The target is a type II toxin-antitoxin system RelE/ParE family toxin from Alphaproteobacteria: MRIIYLPSTKADLRWFRQYYTRHFPEGQKRAREHYYAAVIMLSENPYSGKAIEMGEARELAIPRTPFSLVYAIRNGQIEIIRLWDGRADRSFLDIR

The starting design is a 63-residue minibinder: MSILKKLFELFQKYFKQSPSAKTASEKVEELKKIIKEKKDEKFKNVTEEDFNELKKTLSVFYD

A model of the two together, with the target as the first chain:
């Protein structure tokens, strides 16, 4: 199933890269590998993420990172809504 | 196997061993040339949207 990134992910992706470049550079290679594996696993198993109470959204954790992919399945495609830093206050997770 | 997985595996084959400051877009354009040159039946129906999907996935760490 095709994956698209909604504009809502722009700041999330920038933070994710910044975190592993500036704050945790020793973890960057493994985080990159786990991120790619998670995205590919999602493309093959669209419903593998847990359903969350935000419309039709689902959340798939990226192993060994505090981050998750928040997405919805719409029109036969996976729409990535957020790359969520699980350490942030959950009330800031807005997928409208 | 999803098209994203197929493209990503090919990308790793050709770019894992090549140190480069190239952007995700530049690397994907090179990948398109490799696919066209090899005439691989596995990729004969690949679309621009499929390459854009790969490019966006890669850009997190390659831009």
């Amino acid at each position: 199933m095709r994956i698209i990134y909604l504009p809502s992910t722009k700041a999330d992706l920038r933070w994710f890269r910044q975190y592993y470049t500036r704050h945790f550079p020793e973890g960057q290679k493994r985080a990159r590998e786990h991120y790619y594996a998670a995205v590919i696993m999602l493309s093959e198993n669209p419903y593998s993420g847990k359903a969350i109470e935000m419309g039709e959204a689902r959340e798939l954790a990226i192993p060994r990172t505090p981050f998750s992919l928040v997405y919805a399945i719409r029109n036969g495609q996976i729409e990535i809504i957020r790359l969520w830093d699980g350490r942030a206050d959950r009330s800031f997770l807005d997928i409208r | 196997m999803s098209i994203l997985k197929k493209l990503f595996e090919l990308f790793q084959k050709y770019f894992k061993q090549s140190p480069s400051a190239k952007t995700a877009s530049e690397k994907v354009e090179e990948l398109k040339k490799i696919i066209k040159e090899k005439k691989d039946e596995k990729f004969k129906n690949v679309t621009e949207e499929d390459f854009n999907e790969l490019k966006k996935t890669l850009s997190v760490f390659y831009d």

The site combines a largely hydrophobic helical surface of the target (Leu13, Phe16, Tyr35, Tyr36, Val39, Ile40) with a strand carrying Ile3 and Tyr5. The target's Arg2, Arg17, Ser43 and Glu44 offer polar partners. The binder meets this site mainly through its first and third helices. All structures and binding effects here are predicted by computation, and none is measured.

## Positions 4, 59 and 63

What happens when the binder takes Leu4 to Tyr, Ser59 to Thr and Asp63 to Pro together? Leu4 rests on target Ile40 and Ser43, Ser59 grazes target Arg17, and Asp63 hydrogen-bonds to that arginine through its backbone.

Predicted binding is about the same, so the starting design remains the current lead. Tyr4 also reaches target Ile3 and Val39, and Thr59 takes over the backbone bond. Losses elsewhere, including a salt bridge to target Glu44, may offset these gains.

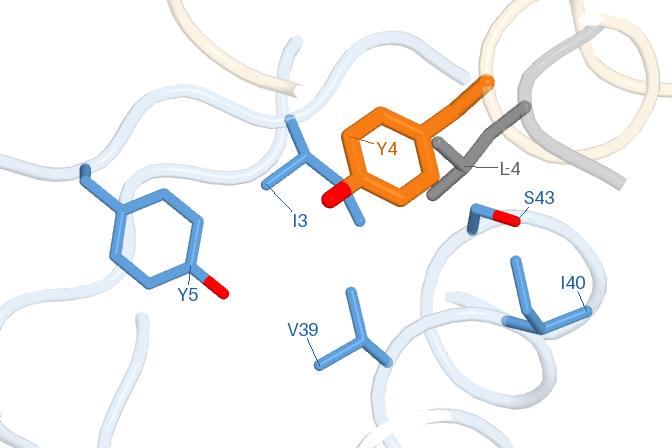
Leu4 to Tyr near target Ile3, Val39, Ile40 and Ser43, with the old side chain gray, the new one orange and target residues blue. The close-ups each come from a single predicted structure, whose polar contacts are dashed; the discussion ignores those that don't recur across predictions.

## Position 15

Does Phe15 to Leu matter, at a first-helix position with no lasting target contact?

It is expected to help, and this variant becomes the current lead. Leucine makes no lasting contact either, so the interface does not explain the gain. The smaller side chain may fit better within the binder.

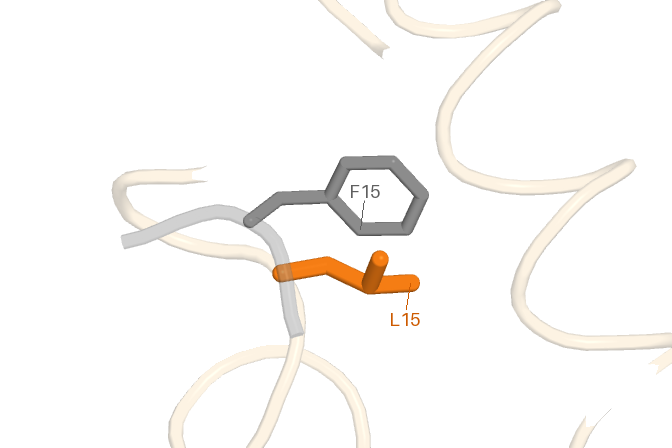
Phe15 to Leu, with no target residue close enough to show.

## Position 63

What about Asp63 to Gln, where the terminal aspartate now only brushes target Arg17?

Predicted binding hardly moves, and Asp63 stays. Glutamine finds no steady partner, but there seems to be little to lose.

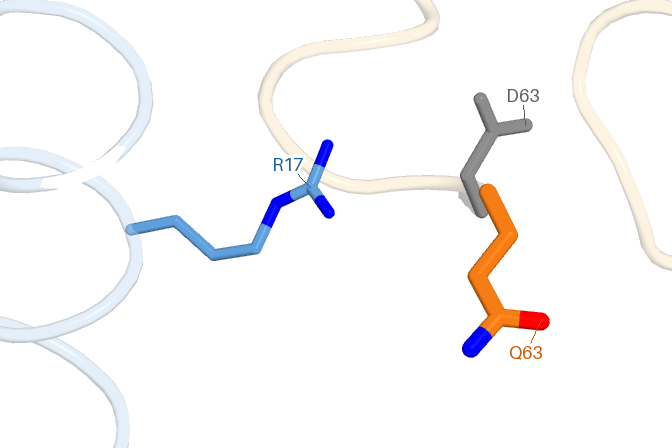
Asp63 to Gln beside target Arg17.

## Position 57

How does Thr57 to Val fare, where the third helix lies against target Tyr36 and Val39?

Predicted binding is stronger, and Val57 joins the current lead. It touches the same two residues. Swapping a hydroxyl for a methyl preserves the shape and probably suits these hydrophobic neighbours better.

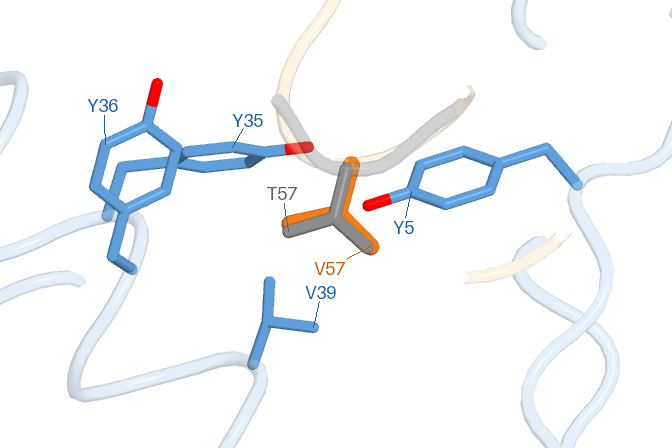
Thr57 to Val among target Tyr35, Tyr36 and Val39.

## Position 18

What does Ser18 to Pro do, at a loop position without steady target contact?

The mutation is expected to hurt and is dropped. Contacts are unchanged and offer no explanation. A second proline directly before the binder's Pro19 may strain the loop.

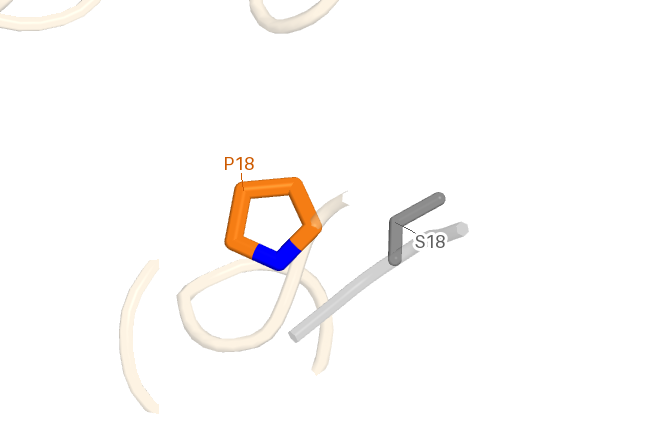
Ser18 to Pro, with no target residue in range.

## Position 11

How does the first helix take Phe11 to Ile, where the ring has no regular target partner?

Predicted binding is much weaker, so Phe11 stays. Isoleucine also stays off the target, while contacts shift elsewhere and binder Leu4 leaves target Ile40. The ring may support the internal packing that positions this helix.

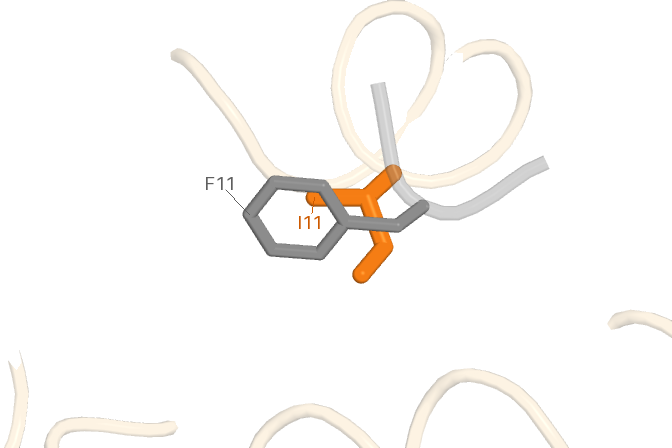
Phe11 to Ile, with no target residue near enough to draw.

## Position 63 with Val57

With Val57 in place, what comes of Asp63 to Gln, given that the aspartate's backbone bonds to target Arg17?

The model finds little difference, and the current lead stands. Glutamine only skims Arg17, suggesting that this terminal bond contributes little.

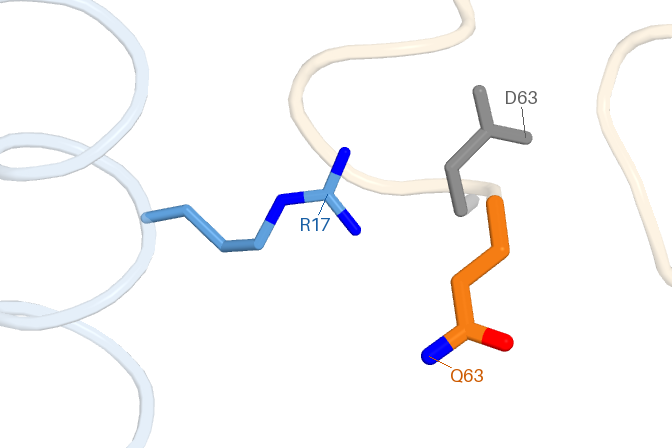
Asp63 to Gln next to target Arg17.

## Position 56

What is the effect of Lys56 to Arg, where lysine leans on target Tyr5?

This variant is less likely to bind, by the model, and is set aside. Arginine keeps that contact and bonds to the backbone of target Ile3, but brings its positive charge close to target Arg2. Repulsion, along with the lost salt bridge between binder Glu49 and Arg2, may outweigh the new bond.

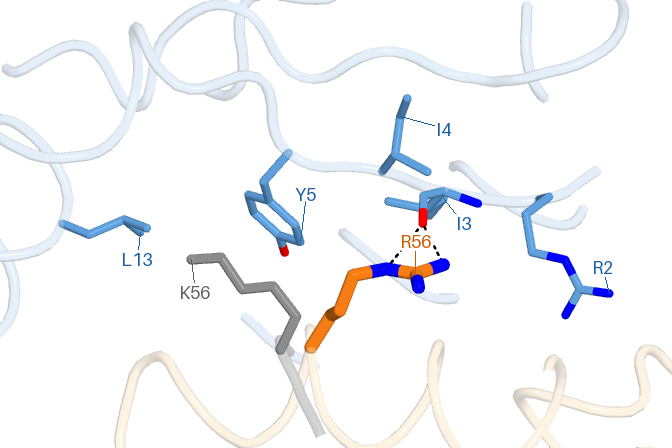
Lys56 to Arg near target Arg2, Ile3 and Tyr5.

## Positions 2, 53 and 56

What follows from combining Ser2 to Gly, Glu53 to Val and Lys56 to Trp? Ser2 hydrogen-bonds to target Ser43 and Glu44, Glu53 pairs with target Arg2 and bonds to the Ile3 backbone, and Lys56 touches target Tyr5.

The combination is expected to hurt greatly and is discarded. Trp56 adds contact with target Leu13, but Gly2 and Val53 lose the hydrogen bonds and salt bridge. Those losses are a plausible cause, though no single mutation can be blamed.

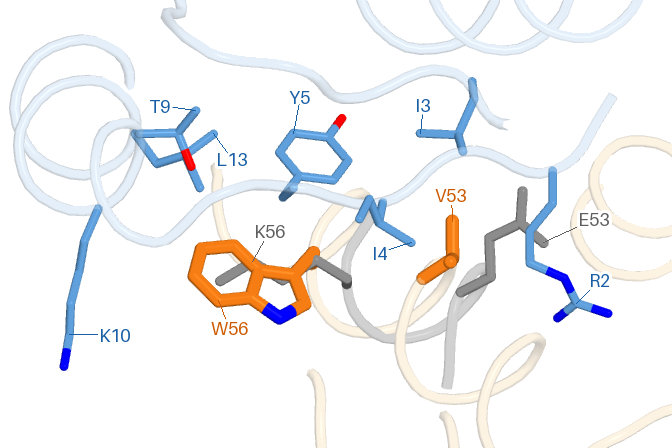
Lys56 to Trp and Glu53 to Val near target Arg2, Ile3, Tyr5 and Leu13.

## Positions 2, 18 and 56

How about Ser2 to Thr, Ser18 to Pro and Lys56 to Gln? Ser2 bonds to target Ser43 and Glu44, Ser18 has no steady target partner, and Lys56 meets target Tyr5.

Predicted binding is weaker, and the current lead holds. Thr2 loses the bonds to Glu44, while Gln56 gains one to the Tyr5 backbone. Pro18, already unfavourable alone in this design, could account for the decline.

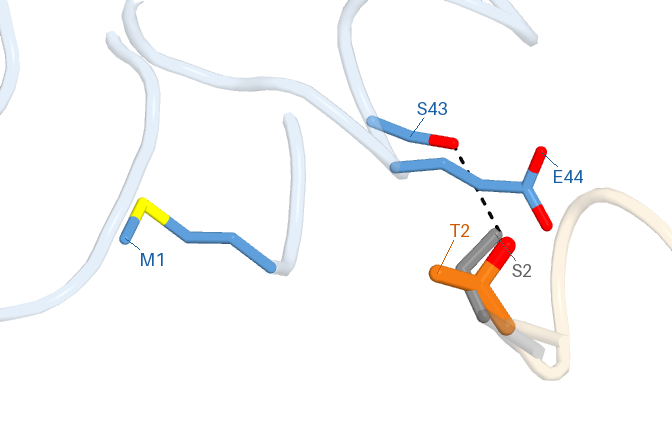
Ser2 to Thr beside target Ser43 and Glu44.

## Positions 8, 19 and 56

What do Phe8 to Ile, Pro19 to Asp and Lys56 to Gln do together? Phe8 sits on target Tyr36 and Ile40, Pro19 lies in a loop without steady target contact, and Lys56 touches target Tyr5.

The variant is more likely to bind, by the model, and all three enter the current lead. Ile8 keeps both partners, Asp19 stays off the target, and Gln56 adds a hydrogen bond to the Tyr5 backbone. Binder Gln12 and Val57 gain contacts with target Tyr36 and Tyr35, respectively. A neutral amide may suit the strand, but the three contributions cannot be separated.

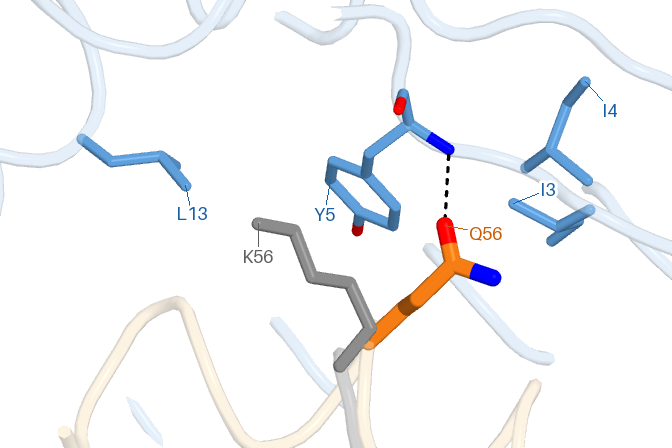
Lys56 to Gln along target Ile3, Ile4 and Tyr5.

## Position 18 with Asp19

How does Ser18 to Pro behave next to Asp19, with the serine still lacking steady target contact?

Predicted binding is essentially level, and Ser18 stays. Proline just grazes target Arg32. Its earlier penalty may have depended on consecutive prolines, although other positions have also changed.

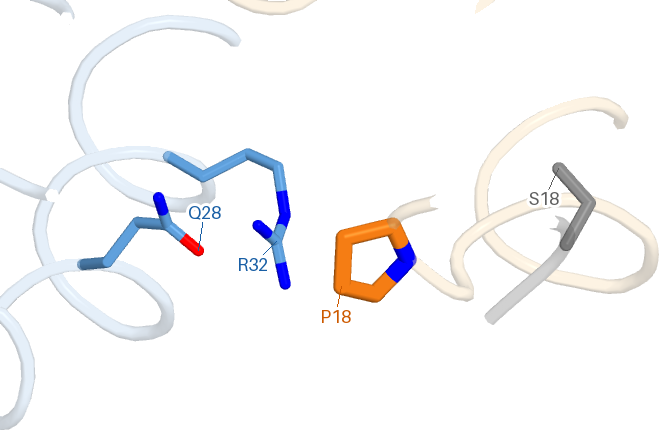
Ser18 to Pro near target Gln28 and Arg32, with the old binder overlaid on the new pose.

## Position 20

And Ser20 to Pro, at another loop position with no lasting target contact?

It is expected to make little difference and is not kept. Contacts are unchanged, and the loop appears to tolerate a rigid residue here.

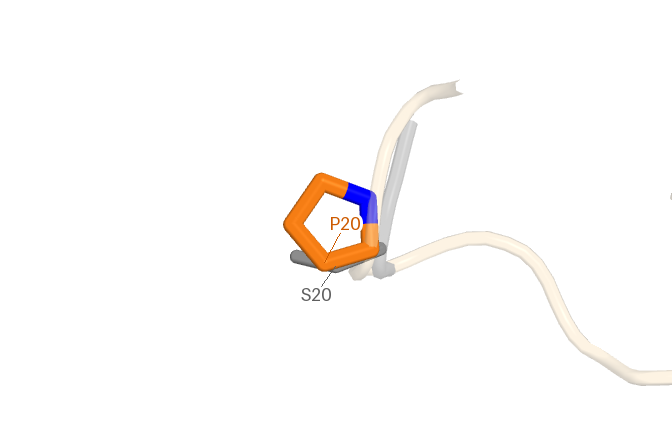
Ser20 to Pro, with no target residue close by.

## Position 63 and charge

What does Asp63 to Gln do now that the aspartate forms a salt bridge with target Arg17?

Predicted binding is again similar, leaving the current lead in place. Glutamine makes only glancing contact, so the salt bridge seems dispensable, perhaps because the chain end is mobile.

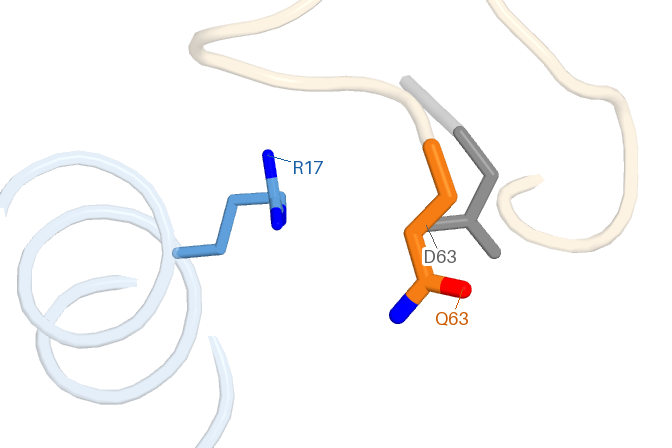
Asp63 to Gln near target Arg17.

## Position 60

What happens with Val60 to Asp? Valine nestles among target Tyr5, Leu13, Phe16 and Tyr35, and its backbone bonds to target Arg17.

Predicted binding weakens, so Val60 stays. Aspartate retains only Leu13 and Tyr35, and neighbouring backbone bonds to Arg17 disappear too. Placing a charge in this hydrophobic pocket is probably costly.

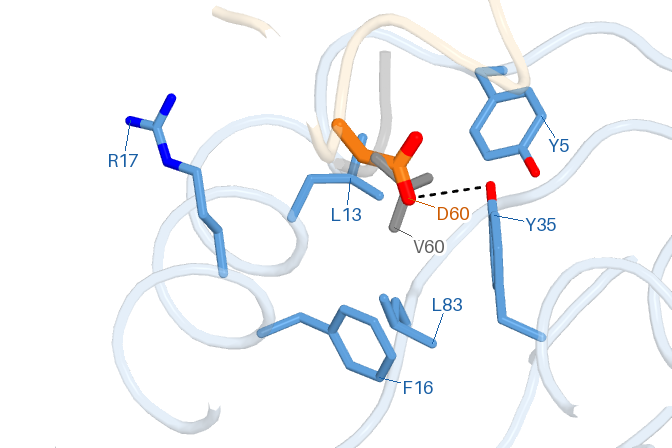
Val60 to Asp among target Tyr5, Leu13, Phe16, Arg17 and Tyr35.

## Position 63 and length

How does Asp63 to Glu fare, lengthening the side chain that pairs with target Arg17?

No real change in binding is predicted, and Asp63 remains. Glutamate lies against Arg17 without the salt bridge, again suggesting a permissive position.

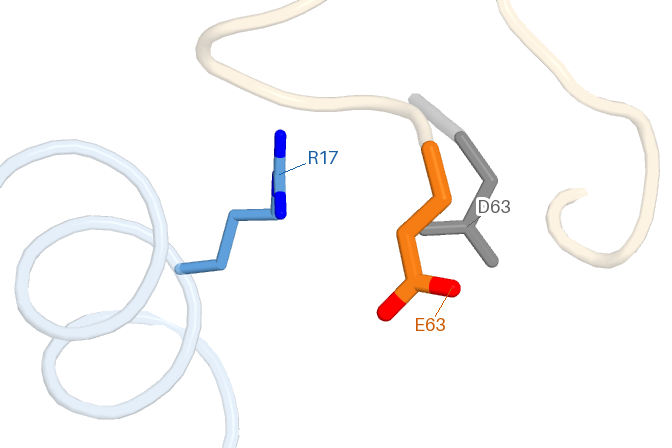
Asp63 to Glu beside target Arg17.

## Position 60 and proline

What about Val60 to Pro, replacing the valine that touches target Tyr5, Leu13, Phe16, Arg17 and Tyr35?

The mutation is expected to hurt and is left out. Proline reaches target Leu83 but loses Tyr5 and the backbone bond to Arg17. Though nonpolar, it may distort the end of the helix.

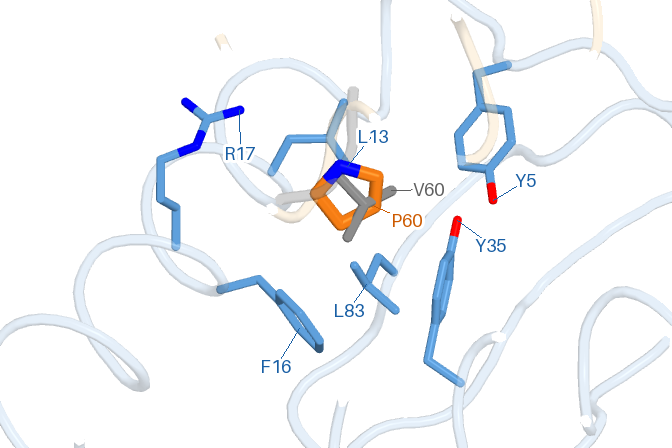
Val60 to Pro among target Leu13, Phe16, Tyr35 and Leu83.

## Position 56 and valine

What does Gln56 to Val do, where glutamine both rests on target Tyr5 and bonds to its backbone?

By the model, binding becomes less likely, and Gln56 stays. Valine still touches Tyr5, but its side chain cannot hydrogen-bond. That loss, and valine's lower preference for helices, may explain the result.

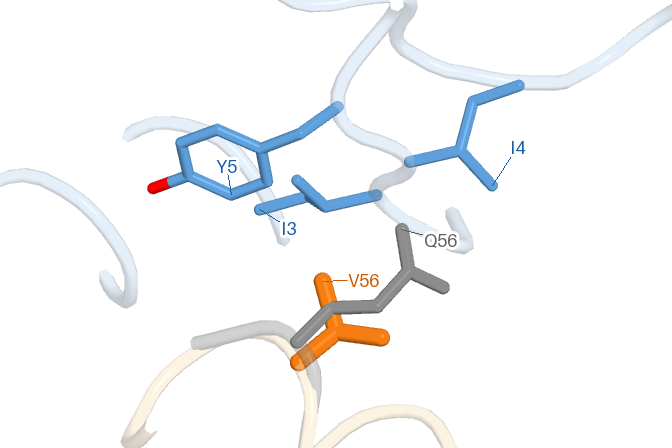
Gln56 to Val along target Ile3, Ile4 and Tyr5.

## Position 8

How does Ile8 to Gln fare, where isoleucine covers target Tyr36 and Ile40?

Predicted binding is weaker, and Ile8 stays. Glutamine touches both residues, but its polar amide probably suits this hydrophobic patch less well.

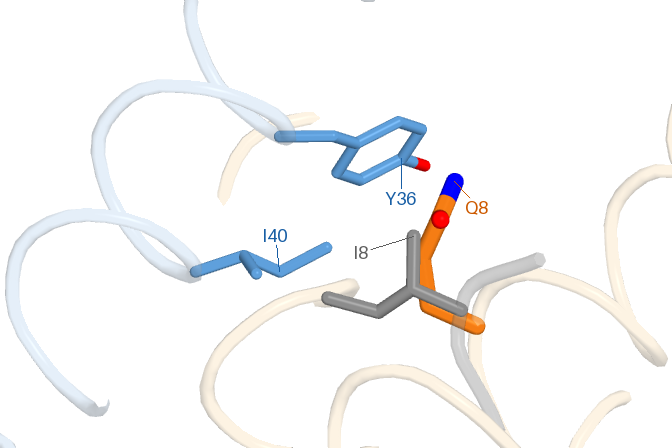
Ile8 to Gln against target Tyr36 and Ile40.

## What does this target want from a binder?

The best design overall is: MSILKKLIELFQKYLKQSDSAKTASEKVEELKKIIKEKKDEKFKNVTEEDFNELKQVLSVFYD

It carries Phe8 to Ile, Phe15 to Leu, Pro19 to Asp, Lys56 to Gln and Thr57 to Val, and its predicted binding is much stronger than the starting design's.

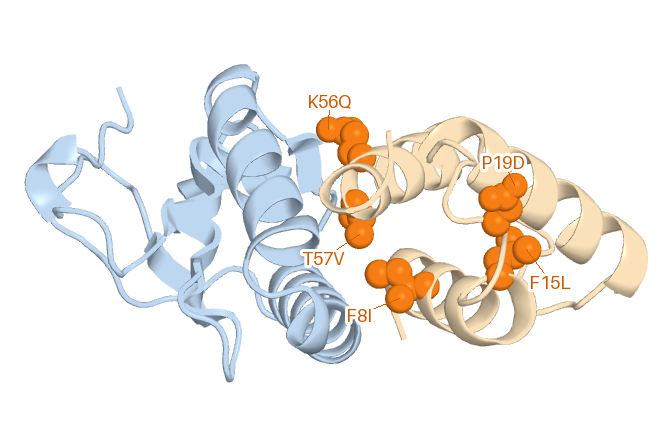
The final complex, with the target pale blue, the binder pale orange and side chains that differ from the start as orange spheres.

The predictions favour nonpolar side chains against the target's helices: Ile8 on target Tyr36 and Ile40, Val57 on target Tyr35, Tyr36 and Val39, and Val60 beside target Leu13 and Phe16. Binder Phe61 extends this surface, though no variant tests it.

Around that centre they favour polar partners. Binder Glu49, Asp50 and Glu53 pair with target Arg2, Glu53 and the neutral Gln56 bond to the target strand's backbone, and Ser2 bonds to target Glu44. Target Arg17 is held largely by the binder's backbone, and position 63 tolerates substitution. Away from the interface, the model prefers Phe11 and Leu15.

The predictions argue against glutamine at binder position 8, isoleucine at 11, arginine or valine at 56, aspartate or proline at 60, and consecutive prolines at 18 and 19. Removing the polar side chains at 2 and 53 also looks risky, although that evidence comes from a combined variant.